Researcher: What surface does the binder cover on this target, a putative adenylate kinase from Thermoprotei?

Target: MCRVIGISGTPGVGKTYVARRISEIINGLYIDLSKEVVDKKLYSSYDMERGSYVADPDKINDFIRELCEKNPDKIIVVDSHYPEIIDPSYIEKIFVLRANPEKIAERLCEREWPREKVIENIEAEILGVCLYNAVEEQDPFKICEIYEKDLEQAVEKILRILRGEDECRITYIDWISVLETSTPEEIYEKICVRRDISRQS

Starting binder: SYRARIRRMLRALLKYISGEQLSAIIELVRAIYRFFSSGSVSEEEVLDAFDEIEEDEDLDDEQLEALRRFRRSFERLAEEAR

Modelled complex:
């Protein structure tokens, strides 16, 4: 039997930290899906305009199935902003992490991501894209929205849900109202430019 | 409140929207909020923003229909606010 837990969320939300911690605690198999797509050529094409590969769901699901066959006693913990493309019969839960758009900006700028990529992900978190995609493509009862004070509390919440000690809920965290007072560009400037003025080139 | 209704309208639209269109959707939502919160954007300016998305974005039939449903919902909400 193939058992997959998706840790989803906009890039910069803290998915990798949470997914690795969960994998360690439950003795699961951690997978960075975006990295595997590139390394294992799990794509159908390359999008020149966006500079990224177009993931192939069939190849990804073949890869996941092979992992399950080789590791029958492991839960596969998938770190991805699009785990909902995985075969629903494999999905046990998808946890969608949410974060303040300013935190997204901060983390992506610390990783030195290009301005346009940072702004794109601020926009995605404001609109809640990862949550809506997960709900559209998977059984909503398997989708848990996670918004906690810090990443360790997010890990603890996820563990309680997995143990049946807490409810898996979708509360539809509202970041859209931020647009009443700020633009994604203004958020980027505030967090990434004004905070690091000495590094301007 | 109009915020809750805008969120529900947007939720229905986002099912059909790709990452390429997020910036345009952000600008549209921001115009809608400015119309309702302060009136600094007119109803006509919001409707022009809808038109620009239809003209400038490469929308398929489902995306276009979803956008038009969102527009009609905005028009109803704006009428109620008058």

Modeller: It covers a patch of helices and loops where hydrophobic residues, including target L127, Y132, I176 and L179, lie among acidic ones such as E123, E136 and E180. The 82-residue minibinder meets it with its first two helices. All structures and outcomes here are computed predictions, untested by experiment.

Researcher: The first round puts R11Y in the binder's first helix. What happens?

Modeller: It is predicted to be neutral, so the starting design stays. Like arginine, tyrosine rests against target Y132 and Y172, and it adds a backbone hydrogen bond to Y132. However, binder R7 loses its salt bridge to target D174, so gains and losses may cancel.

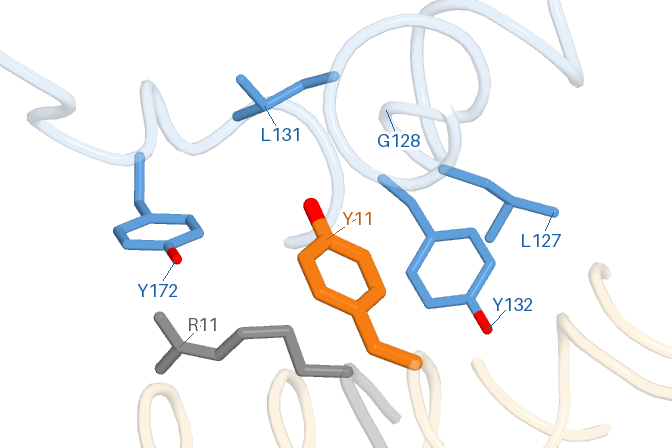
R11Y near target Y132 and Y172, with the old side chain gray, the new one orange and target residues blue. Dashes in these pictures mark polar contacts in a single prediction; the text follows the consensus of the predictions, so the two can differ.

Researcher: What about R11W?

Modeller: The modelled interaction gets stronger, and this becomes the current lead. Tryptophan keeps both target tyrosines and also reaches L131 and V135. Binder R7 again loses its salt bridge, but the larger ring system probably covers enough hydrophobic surface to outweigh that.

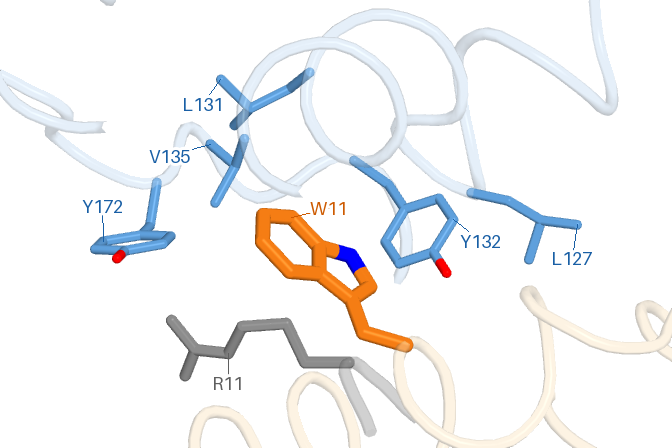
R11W among target L131, Y132, V135 and Y172.

Researcher: And R34L, in the second helix?

Modeller: That is a predicted gain, and it joins W11 in the current lead. The arginine only grazed target L179 and E180, whereas leucine settles against E180. Even a glutamate has a nonpolar stretch of side chain, which a compact hydrophobic residue may cover well.

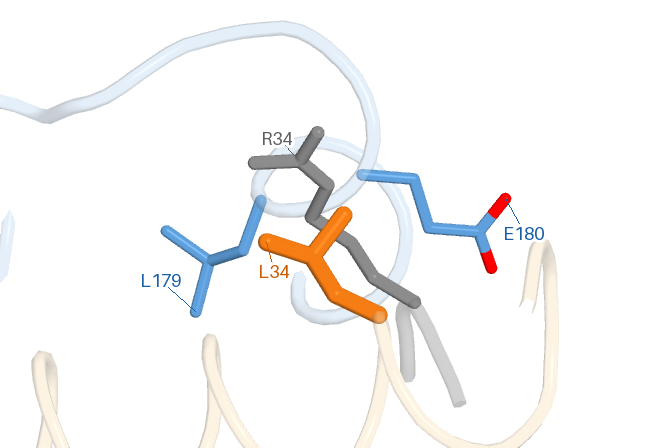
R34L beside target L179 and E180.

Researcher: How does S37D fare, a turn further along?

Modeller: The calculation strongly disfavors it. Serine sits against target E180, and aspartate keeps that contact while bringing a second negative charge close. Repulsion is the likely cost, and S37 stays.

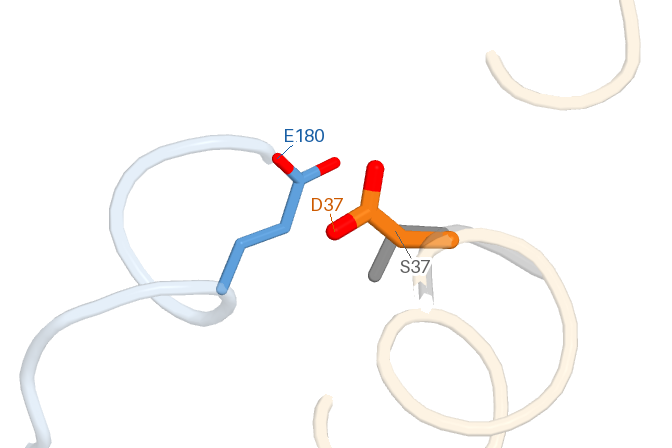
S37D next to target E180.

Researcher: What does I26F do in the same helix?

Modeller: It is expected to give a weaker binder. Phenylalanine touches the same target residues as isoleucine: E123, I126, L127, L179 and P184. Around it, binder V29 loses target L179 and binder R30 loses target T183, suggesting that the bulky ring shifts the helix. It is not kept.

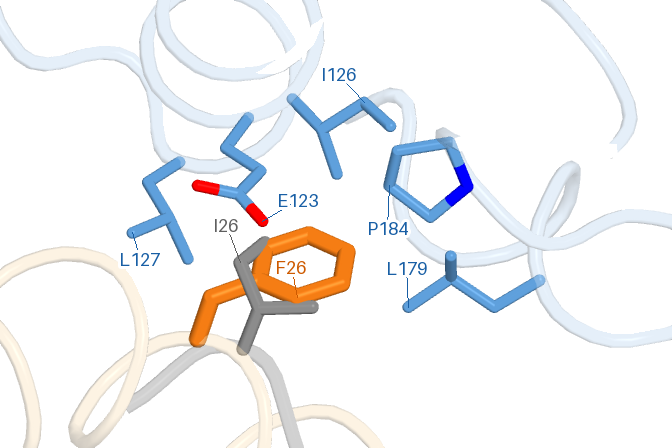
I26F among target E123, I126, L127, L179 and P184.

Researcher: The next round combines R3K in the first helix with I26V. What is the result?

Modeller: The pair is predicted to be beneficial, and both enter the current lead. Lysine retains the salt bridge to target E180 and adds a hydrogen bond to S177. Valine gives up target I126 but holds the other contacts, while binder L22 gains target E123 and L127. A smaller side chain might let the helix sit closer, but neither mutation can be credited alone.

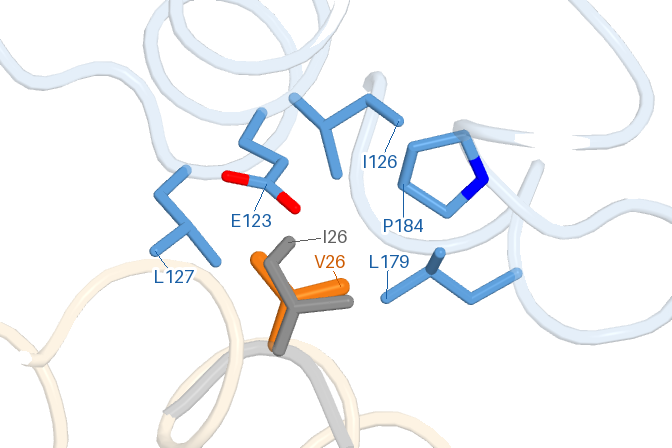
I26V with target E123, I126, L127, L179 and P184.

Researcher: What about W11R together with E20P, in the second helix?

Modeller: Together they bring a predicted loss and are dropped. Of tryptophan's four target partners, arginine keeps only Y132. Proline removes a negative charge near target E49 and touches R50 instead. Losing tryptophan is a plausible cause, given the earlier comparison at position 11, though the proline's own effect is unknown.

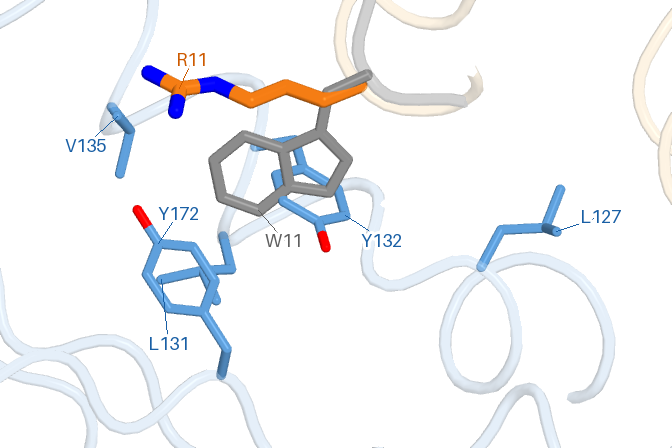
W11R near target L131, Y132, V135 and Y172.

Researcher: Does L22I, early in the second helix, change anything?

Modeller: The modelled interaction is about as strong as before, and L22 stays. Leucine lies against target E123, A124 and L127, while isoleucine keeps only L127. That shared hydrophobic contact may be the one that matters here.

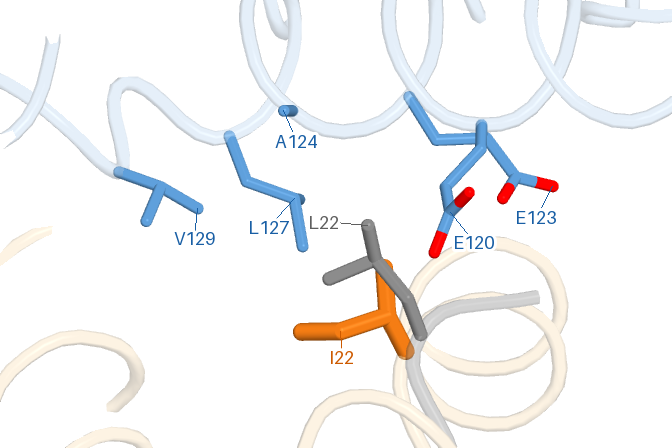
L22I near target E123, A124 and L127.

Researcher: And R30A, further along that helix?

Modeller: It is predicted to be deleterious, so arginine remains. R30 hydrogen-bonds to the backbone of target L179 and lies against both L179 and T183. Alanine still touches L179 but loses the bond and T183, so the long side chain's reach probably helps.

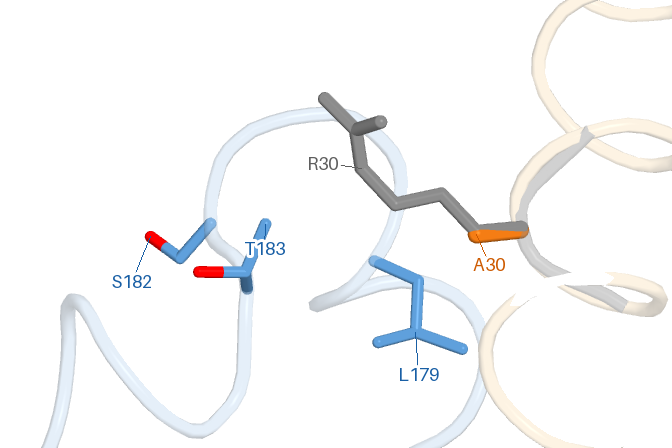
R30A beside target L179, S182 and T183.

Researcher: What happens with S37Y?

Modeller: The modelled interaction gets much weaker, and the current lead stands. Tyrosine hardly meets target E180, where serine fitted against it. Binder K3 also trades its bonds to target S177 and E180 for a salt bridge to D174. The ring may be too large for this spot and disturb its surroundings.

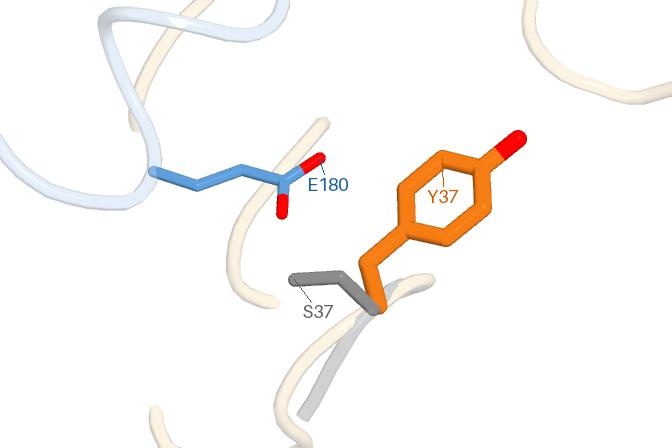
S37Y beside target E180.

Researcher: How do R30P and L34M do together?

Modeller: They give a large predicted loss, and neither is kept. Proline touches target L179 but loses the hydrogen bond and T183, while methionine has no lasting contact in place of leucine's with E180. Binder L22 and S37 lose contacts too. Proline lacks the backbone NH that a helix needs and may distort this one, although the two effects cannot be separated.

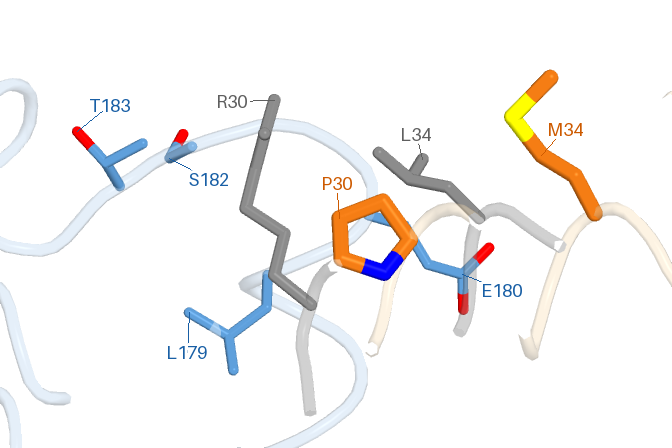
R30P and L34M near target L179, E180, S182 and T183.

Researcher: What about Y2R, at the start of the first helix, with S37G?

Modeller: The calculation sees no real difference, so the current lead is unchanged. Binder Y2 only brushed target E180, and S37 rested on it; neither replacement holds a steady contact. Unless the two effects offset each other, the serine's contact seems dispensable, and staying small and uncharged may matter more.

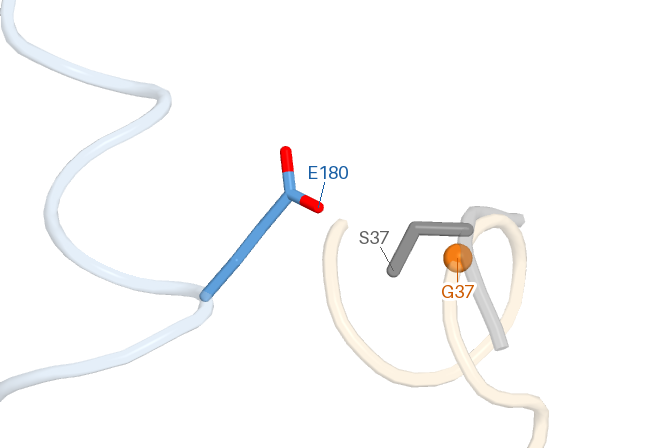
S37G near target E180.

Researcher: And K15N in the first helix, paired with V26K?

Modeller: That pair is expected to make a far weaker binder and is discarded. No reliable bound arrangement emerges, so the new contacts are unknown. In the current lead, K15 forms a salt bridge with target E136 and a backbone hydrogen bond with Y132, while V26 sits among E123, L127, L179 and P184. Removing the salt bridge or pushing a charge into that largely hydrophobic site could each be responsible.

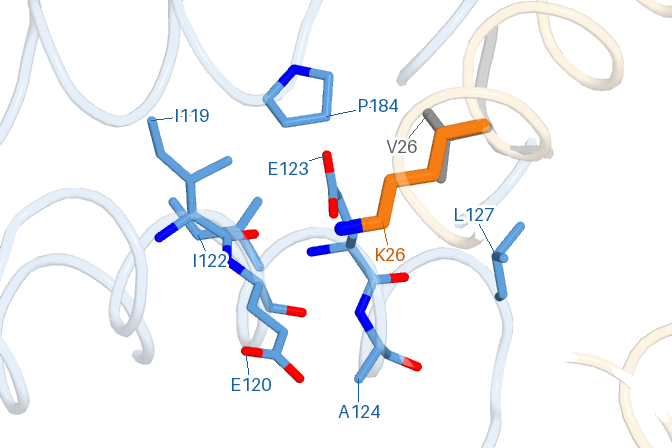
V26K laid onto the earlier design's pose, near target E123, L127 and P184.

Researcher: How does L10F fare in the first helix?

Modeller: The calculation disfavors it, and L10 stays. Phenylalanine keeps leucine's contact with target L127 and adds I176. However, binder K3 loses target S177 and E180, and binder W11 loses target V135 while gaining a hydrogen bond to the L127 backbone. The added bulk seems to move the helix at its neighbors' expense.

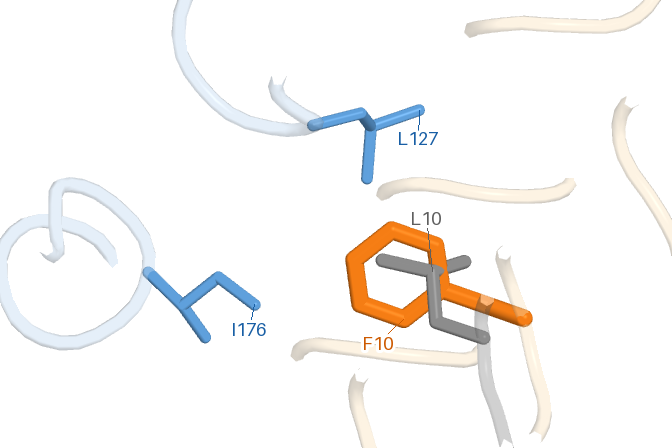
L10F beside target L127 and I176.

Researcher: What does R30H do?

Modeller: It is predicted to be strongly deleterious, so it is not adopted. Histidine preserves both the packing and the backbone hydrogen bond with target L179, losing only T183. Alanine loses more contacts yet suffers less, so the contacts do not explain the size of this drop.

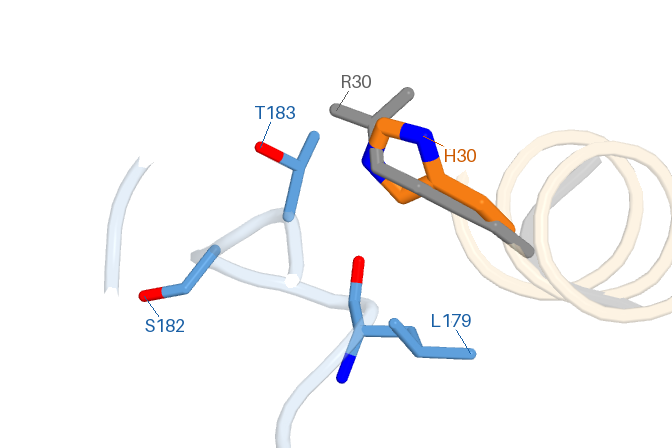
R30H beside target L179, S182 and T183.

Researcher: And L34F?

Modeller: A large loss is predicted, and leucine is retained. Phenylalanine still lies against target E180, but binder S37 loses that residue and binder L22 loses target L127. The rigid ring may unseat the second helix, so being hydrophobic is apparently not enough here.

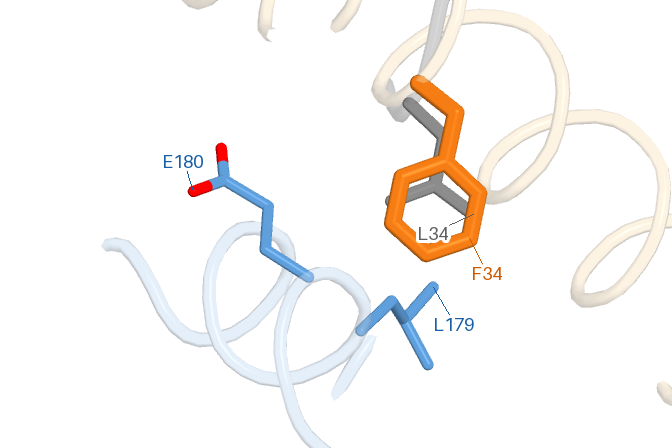
L34F near target L179 and E180.

Researcher: What comes of L14V, in the first helix?

Modeller: The modelled interaction weakens sharply, so L14 stays. Valine keeps leucine's contact with target Y132 and adds V129, but binder K15 loses its backbone hydrogen bond to Y132. Valine is shorter and less suited to helices, which might alter the local fit, though the contacts explain little of so large a change.

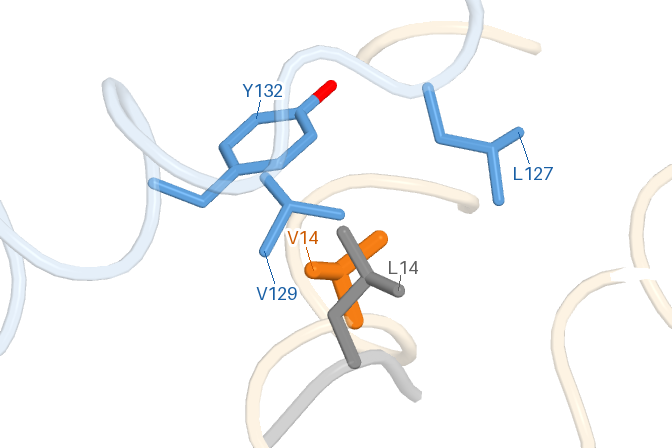
L14V near target L127, V129 and Y132.

Researcher: Which design comes out best overall?

Modeller: The one from round six, carrying R3K, R11W, I26V and R34L. It is expected to be a much stronger binder than the starting design, and its interface is predicted with confidence.

Its sequence is: SYKARIRRMLWALLKYISGEQLSAIVELVRAIYLFFSSGSVSEEEVLDAFDEIEEDEDLDDEQLEALRRFRRSFERLAEEAR

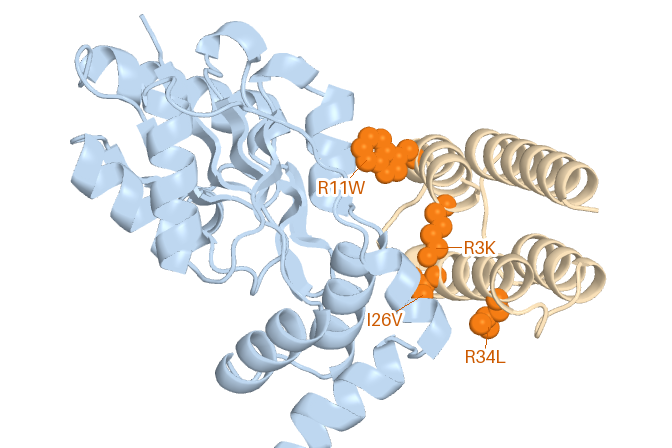
The whole final complex, with the target pale blue, the binder pale orange and side chains that differ from the start as orange spheres.

Researcher: So what does this target want from a binder?

Modeller: On the first helix, the predictions favor a broad aromatic, W11, across target L131, Y132, V135 and Y172, with leucines at 10 and 14 against target L127 and Y132. Binder K3 and K15 supply positive charges for target E180 and E136, although neither is varied alone.

On the second helix, they favor modest aliphatic side chains: leucine or isoleucine at 22 against target L127, valine at 26 near L127, L179 and P184, and leucine at 34 against E180. Position 30 does best with arginine reaching target L179 and T183, and position 37 with something small and uncharged. Binder S23 bonds to target E123 and binder Y33 rests on target I176, S177 and E180, but neither is tested.

The predictions argue against phenylalanine at 10, 26 or 34, valine at 14, alanine or histidine at 30, and tyrosine or a negative charge at 37. Proline at 30 and lysine at 26 also look risky, though each appears only in a pair. Added bulk is favored at 11, and elsewhere the larger rings tend to cost their neighbors contacts.